A nanobody against the DUF1871 protein of Lottiidibacillus patelloidae

A helix-borne glutamine, flanked by small alanines, aliphatic side chains and aspartates, marked the site on this DUF1871 domain-containing protein from Lottiidibacillus patelloidae. All structures and binding effects described here were computed, and none was measured.

Target sequence: MTIKWREERMRQLNEKILKIIHEWDPYRTEQFSNDAEAADVIQLVHSGLNIEKLSVEIKKVYDHSFEGDLPLSKCRNLAEKVHELFMNSSC

Starting nanobody: EVQLVESGGGLVQPGGSLRLSCAASGGTSSNYAMGWFRQAPGKEREFVAAIQWEYFIIAYADSVKGRFTISADNSKNTAYLQMNSLKPEDTAVYYCAKWLFARDYDWGQGTLVTVSS

Backbone model:
């Protein structure tokens, strides 16, 4: 397994996660992709958090950026999807 | 505690370029992201760019895409922001940041970038 192959696999995984985040993001518009927040979430996914902790950290990212109060259940829905994708790719 | 040392700011004409550097000291670089935020007078601090080299994560604010490039030299715990095609709207104090989990931010003291004719 070469370094180039590992980087390409990682980039492909991150693109899949990003698509899920974009489809989920309640603040995303045609003019504001929210890629900074998405990058933070992708990093959190790679950090190995369980779904509960990941849900809390996702909520913190978006509440901070948009001065909001997203329901934790909404953040958990994202966390479950991206966590499952991450775990299935770790094989 | 981690200390961030920023450099590279200054006065430049519109269309010009600057390169910012941010060196982290006193910490270990593992899964941290590094990047820049900026704050213009009378405005809130806004995201500019971020890099996390281990997972190949790079992001830019829409207003700087195609003009700014973020990079890192992990062996030096240093991030770089190449700013090209600068506009008066880019005038701000640029703050280097290092963070984990989109929270626990460590901030630099800031470097002023002024884009004026």
């Amino acid at each position: 397994m070469t370094i180039k192959w590992r980087e390409e696999r990682m980039r492909q995984l991150n693109e899949k996660i990003l698509k899920i985040i974009h489809e989920w993001d309640p603040y995303r518009t045609e003019q504001f992709s929210n890629d900074a927040e998405a990058a933070d979430v992708i990093q959190l996914v790679h950090s190995g958090l369980n779904i509960e902790k990941l849900s809390v950290e996702i909520k913190k990212v978006y509440d901070h950026s948009f001065e909001g109060d997203l329901p934790l259940s909404k953040c958990r829905n994202l966390a479950e999807k991206v966590h499952e994708l991450f775990m299935n790719s770790s094989c | 505690e981690v200390q961030l040392v920023e450099s590279g700011g200054g006065l430049v004409q519109p269309g010009g370029s600057l390169r910012l550097s941010c060196a982290a000291s006193g910490g270990t670089s593992s899964n941290y992201a590094m990047g820049w935020f900026r704050q213009a007078p009378g405005k809130e601090r806004e995201f500019v760019a971020a890099i996390q080299w281990e997972y190949f994560i790079i992001a830019y604010a829409d207003s700087v895409k195609g003009r700014f490039t973020i990079s890192a030299d992990n062996s030096k715990n240093t991030a770089y922001l190449q700013m090209n095609s600068l506009k008066p709207e880019d005038t701000a104090v640029y703050y280097c940041a290092k963070w984990l989990f989109a929270r626990d931010y460590d901030w630099g003291q800031g470097t002023l970038v002024t884009v004026s004719s």

Residues are numbered sequentially along each chain, without an antibody numbering scheme. The glutamine was the target's Gln43, which hydrogen-bonded to the backbone of the binder's Asn31 in CDR1. The binder's CDR2 lay against Gln43 and a neighboring stretch around target Met10 and Asn14, while CDR3 reached target Asp40, Leu44 and Val61. In the binder's framework, Phe47 rested on target Ala36 and Lys65 formed a salt bridge with target Asp35. Each mutant was made from the best design so far and compared with it, and every change names a binder position.

The first mutant combined A33D in CDR1 with F101M in CDR3. Ala33 had grazed the target's Gln43, and Phe101 had packed on its Leu44. The pair was predicted to destabilize the complex, and no reliable binding arrangement emerged. A new carboxylate near the target's Asp40 may have been unwelcome, but neither change was tried alone.

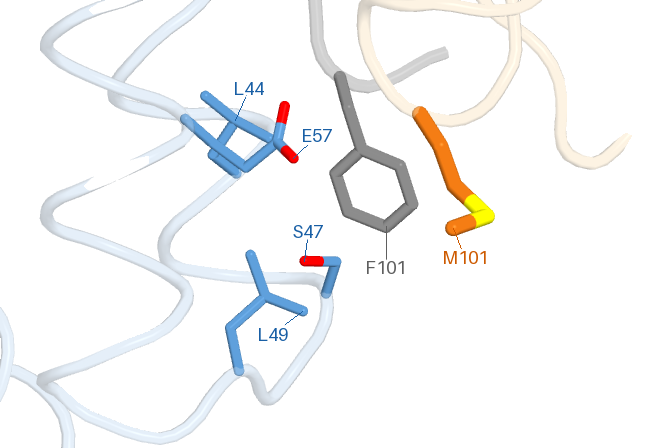
F101M laid onto the earlier design's pose near target Leu44, Ser47 and Leu49, with the old side chain gray, the new one orange and target residues blue. These views use one predicted model apiece and draw its polar contacts as dashes; the discussion ignores those that don't recur across predictions.

Y55L and A102D came next. In CDR2, Tyr55 had lain against target Met10 and His46, with a backbone hydrogen bond to Asn14, and in CDR3, Ala102 had touched target Val61. The changes rendered the binder less potent in the prediction and left its placement uncertain. Losing the aromatic ring or putting a charge beside a valine could each have been responsible.

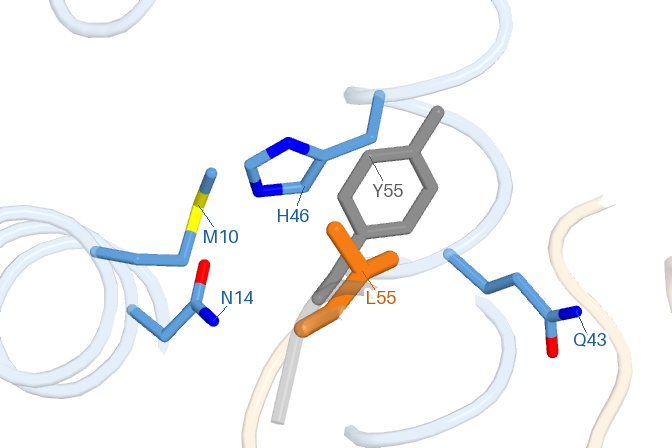
Y55L with target Met10, Asn14, Gln43 and His46.

F101V and A102G shrank the adjacent CDR3 residues that had rested on target Leu44 and Val61, respectively. Together they appeared to boost predicted binding greatly. Val101 packed on the target's Asp40, Gln43 and Leu44, while Gly102 only brushed Asp40. Elsewhere, binder Tyr55 gained contact with Gln43, and binder Asp104 formed a hydrogen bond to target His64. A less bulky, more flexible loop probably settled closer to the helix, although the credit could not be divided between the changes. Both were carried forward.

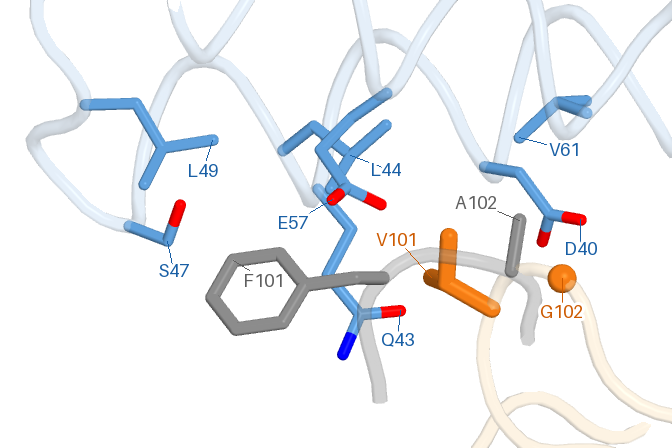
F101V and A102G with target Asp40, Gln43, Leu44 and Val61.

F56V replaced a CDR2 ring that, in this new best design so far, packed on target Glu7 and Met10, with a backbone hydrogen bond to Asn14. The computed outcome was a much less stable complex, with no dependable pose. Valine was probably too short to cover the surface that the ring had spanned.

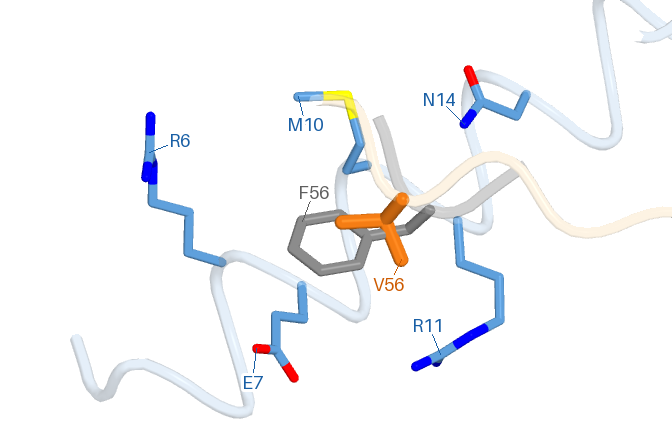
F56V with target Glu7, Met10, Arg11 and Asn14.

I57L altered the CDR2 side chain that sat against target Ala39, Ile42 and Gln43. It rendered the binder far less potent in the model, which could no longer place it with confidence. Leucine matches isoleucine in size and hydrophobicity but branches one carbon farther from the backbone, so this spot seemed to demand a particular shape.

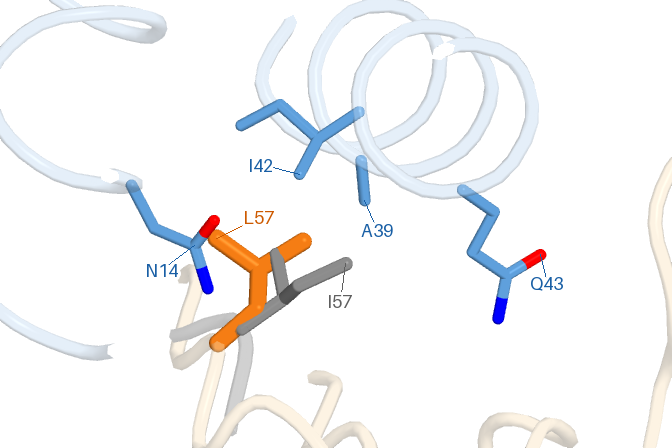
I57L with target Ala39, Ile42 and Gln43.

Another mutant paired Y55K with V101H. Tyr55 had packed on target Gln43 and His46 and bonded through the backbone to Asn14, while Val101 had covered target Asp40, Gln43 and Leu44. The pair appeared to compromise predicted binding severely, and no clear docking remained. Both changes put more polar groups at packing positions, and either might have disrupted the fit around Gln43.

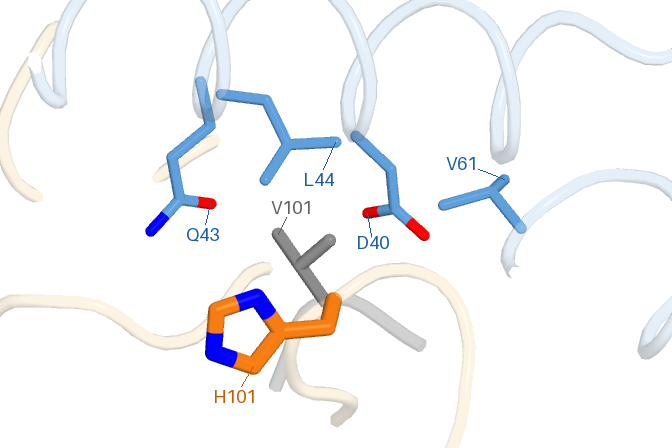
V101H laid onto the earlier design's pose beside target Asp40, Gln43, Leu44 and Val61.

A59P and G102D replaced small residues near target aspartates: Ala59, at the end of CDR2, had touched Asp35, and Gly102 had skimmed Asp40. The outcome was a strong predicted destabilization, without a trustworthy pose. Proline removes a backbone NH and may have distorted the strand, while the new aspartate may have been repelled by Asp40.

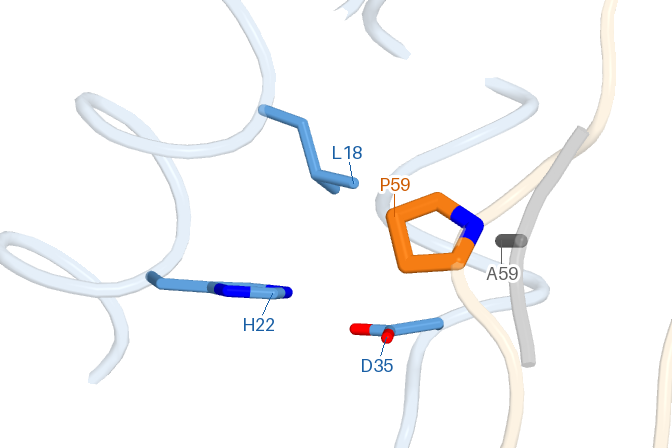
A59P laid onto the earlier design's pose near target Leu18, His22 and Asp35.

W99N changed the CDR3 tryptophan that rested on target Ala36 and hydrogen-bonded to Asp40. It made the binder far less potent by prediction, and the complex became ill-defined. Asparagine can also donate a hydrogen bond, but it probably lacked the indole's reach and broad packing face.

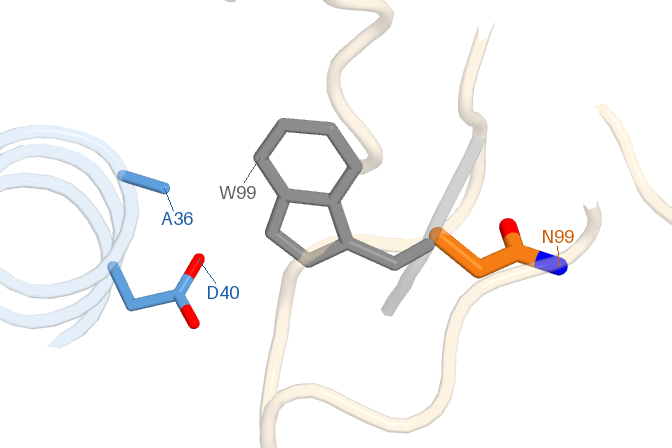
W99N laid onto the earlier design's pose beside target Ala36 and Asp40.

I57Y put an aromatic ring where isoleucine had met target Ala39, Ile42 and Gln43. In the calculation it appeared to compromise binding heavily, and no convincing pose was found. Taken with the leucine result, this suggested a snug site suited to isoleucine's compact, beta-branched form.

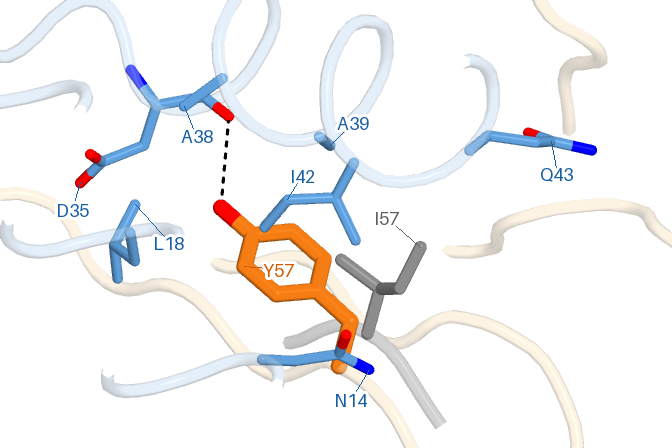
I57Y with target Asn14, Leu18, Ala39, Ile42 and Gln43.

Y55W and I57F enlarged two CDR2 residues at once. Tyr55 had engaged target Asn14, Gln43 and His46, and Ile57 had engaged Ala39, Ile42 and Gln43. The pair was predicted to destabilize the complex greatly, leaving the binder's position unresolved. Given the other changes at position 57, phenylalanine could have been enough to explain this, so little was learned about tryptophan at 55.

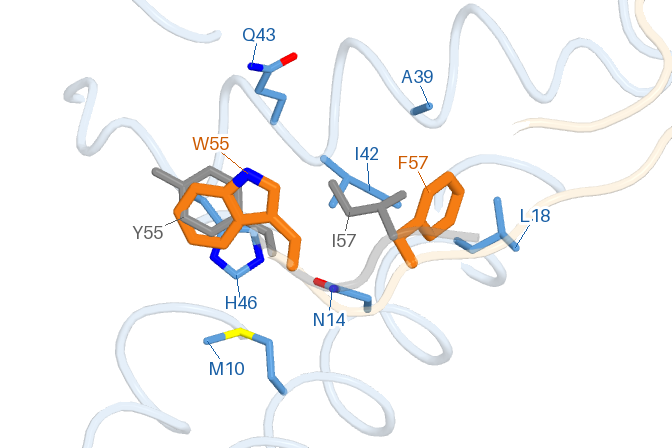
Y55W and I57F with target Met10, Asn14, Ala39, Ile42, Gln43 and His46.

V101L lengthened the CDR3 side chain that lay on target Asp40, Gln43 and Leu44. It rendered the binder less potent in the prediction. Leu101 kept Gln43 and Leu44 but lost Asp40, and the hydrogen bond from binder Asp104 to target His64 disappeared. The longer side chain probably nudged the loop away, evidence that the compact valine mattered in its own right.

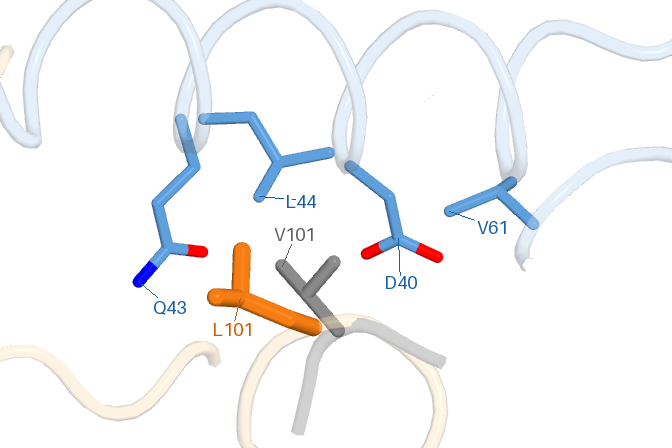
V101L with target Asp40, Gln43, Leu44 and Val61.

F56W was combined with D104K. Phe56 had contacted target Glu7, Met10 and Asn14, and Asp104 in CDR3 had hydrogen-bonded to target His64. Predicted binding appeared badly compromised, and the model offered no firm pose. The larger ring may have crowded the helix, or the charge reversal may have cost the histidine contact; this mutant could not distinguish the two.

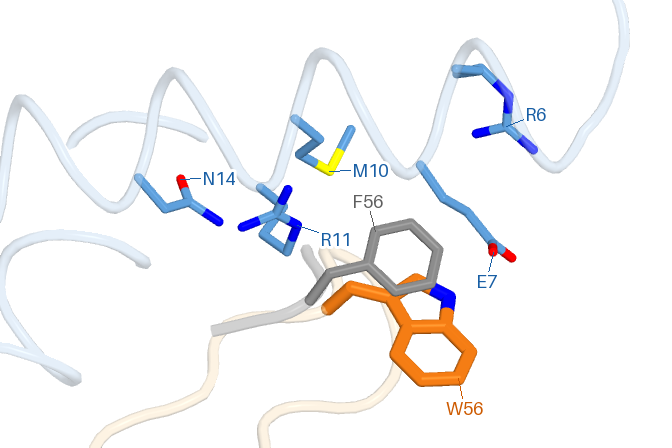
F56W with target Glu7, Met10, Arg11 and Asn14.

E54K reversed the charge of a CDR2 residue that had no lasting contact with the target. The computed outcome was a large destabilization of the complex. Lys54 made no steady contact either, so the contacts did not explain the result. Longer-range repulsion from the target's Arg6 and Arg11 was one untested possibility.

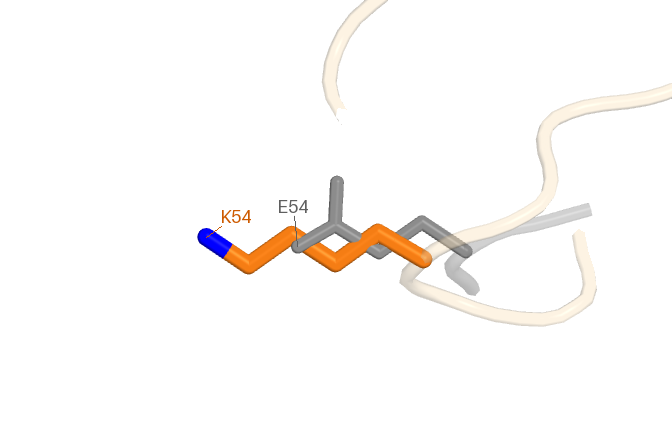
E54K, with no target residue close enough to be drawn.

A59V enlarged the CDR2 alanine that had touched only target Asp35. It rendered the binder more potent in the model. Val59 kept that contact and also reached target Leu18 and Ala39, probably filling nonpolar space that alanine had left open. The change was carried forward alongside F101V and A102G.

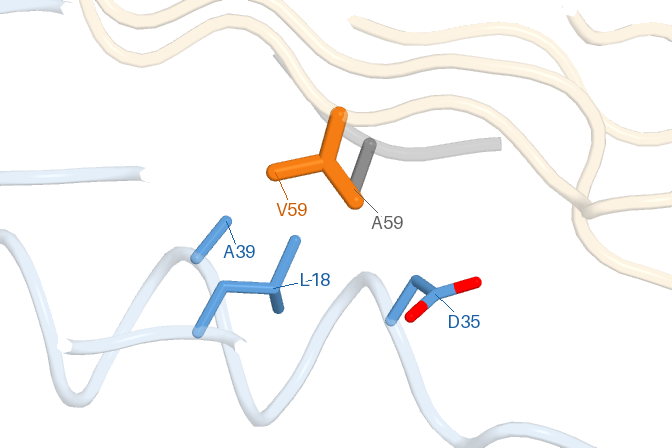
A59V with target Leu18, Asp35 and Ala39.

Y55N and Y105D exchanged two tyrosines for small polar residues. Tyr55 had contacted target Asn14, Gln43 and His46, whereas Tyr105 in CDR3 had only grazed target Ala36 and Glu37. The pair appeared to compromise predicted binding sharply, with no credible pose. Losing the ring at 55 was a plausible cause, as was bringing an aspartate near Glu37.

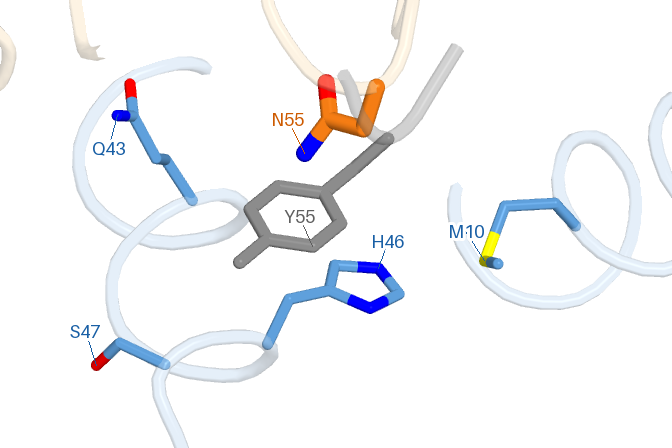
Y55N laid onto the earlier design's pose near target Met10, Gln43, His46 and Ser47.

F56Y added a hydroxyl to the ring that packed on target Glu7 and Met10. It left the predicted stability of the complex essentially unchanged. Tyr56 kept the same packing and the backbone hydrogen bond to target Asn14, suggesting that the ring did the work and the hydroxyl added little. The best design so far retained Phe56.

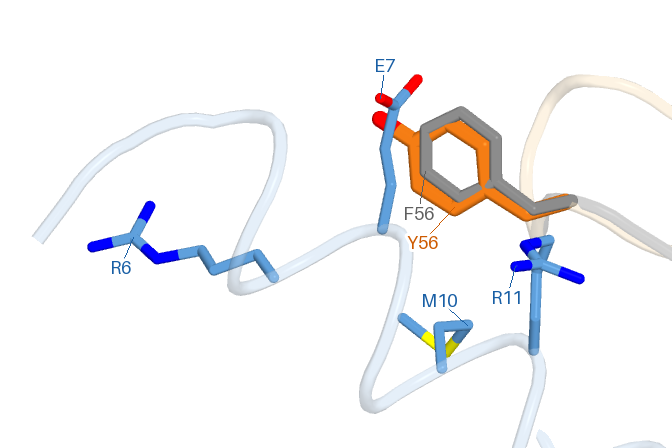
F56Y with target Arg6, Glu7, Met10 and Arg11.

A33I extended a CDR1 alanine that by then had no steady target contact. It rendered the binder more potent, as modelled. Ile33 packed on target Ala39 and Gln43, apparently closing a gap beside the patch already covered by binder Ile57. This change was also carried forward.

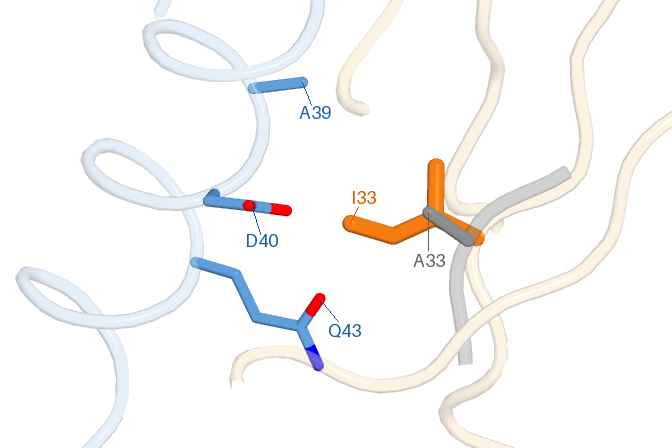
A33I with target Ala39, Asp40 and Gln43.

N31T and Q52E changed two partners of the target's Gln43. Asn31 in CDR1 had hydrogen-bonded to it through the backbone, and Gln52 in CDR2 had packed against it. Together they appeared to compromise predicted binding greatly. Both Thr31 and Glu52 made only glancing contact with Gln43. Threonine's branching may have shifted the backbone, or glutamate's charge may have been costly to bury.

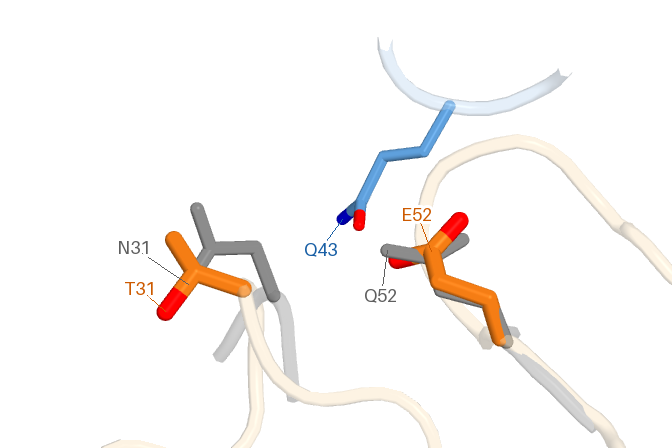
N31T and Q52E with target Gln43.

The best design overall carried A33I, A59V, F101V and A102G, and was predicted to bind far better than the starting nanobody, with a confidently modelled interface.

Final sequence: EVQLVESGGGLVQPGGSLRLSCAASGGTSSNYIMGWFRQAPGKEREFVAAIQWEYFIIVYADSVKGRFTISADNSKNTAYLQMNSLKPEDTAVYYCAKWLVGRDYDWGQGTLVTVSS

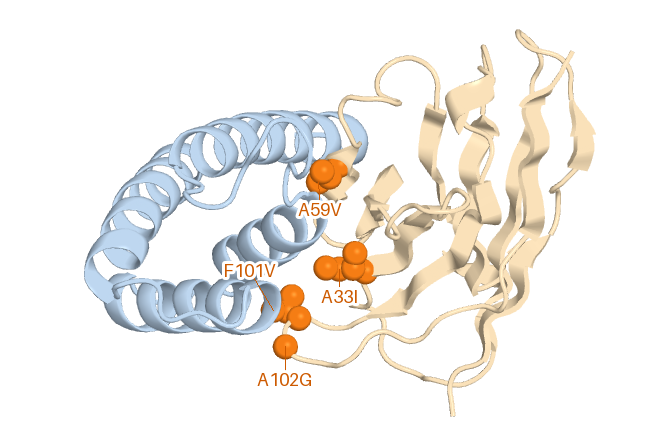
The whole final complex, with the target pale blue, the binder pale orange and side chains that differ from the start as orange spheres.

The predictions favored a binder that closely enclosed the target's Gln43, using a backbone hydrogen bond from Asn31 and packing from Ile33, Gln52, Tyr55, Ile57 and Val101. Beta-branched aliphatic residues suited the surface of that helix: isoleucine at binder positions 33 and 57 over target Ala39, valine at 59 against Asp35 and Ala39, and valine at 101 against Asp40 and Leu44, with glycine beside it at 102.

Aromatic residues were favored around this core. Binder position 56 accepted phenylalanine or tyrosine against target Glu7 and Met10, and Trp99 supplied a hydrogen bond to target Asp40. Tyr55 spanned target Met10, Gln43 and His46 and seemed worth keeping, though it was never changed alone. In the final model, the binder's framework added Phe47 against target Asp35 and Ala36 and a salt bridge from Asp62 to target Arg28.

The predictions argued against leucine at binder positions 57 and 101, a ring at 57, small replacements at 56 and 99, and lysine at 54. New acidic residues near the target's Asp35, Glu37 and Asp40 also looked unfavorable, although those were tried only in combination with other changes.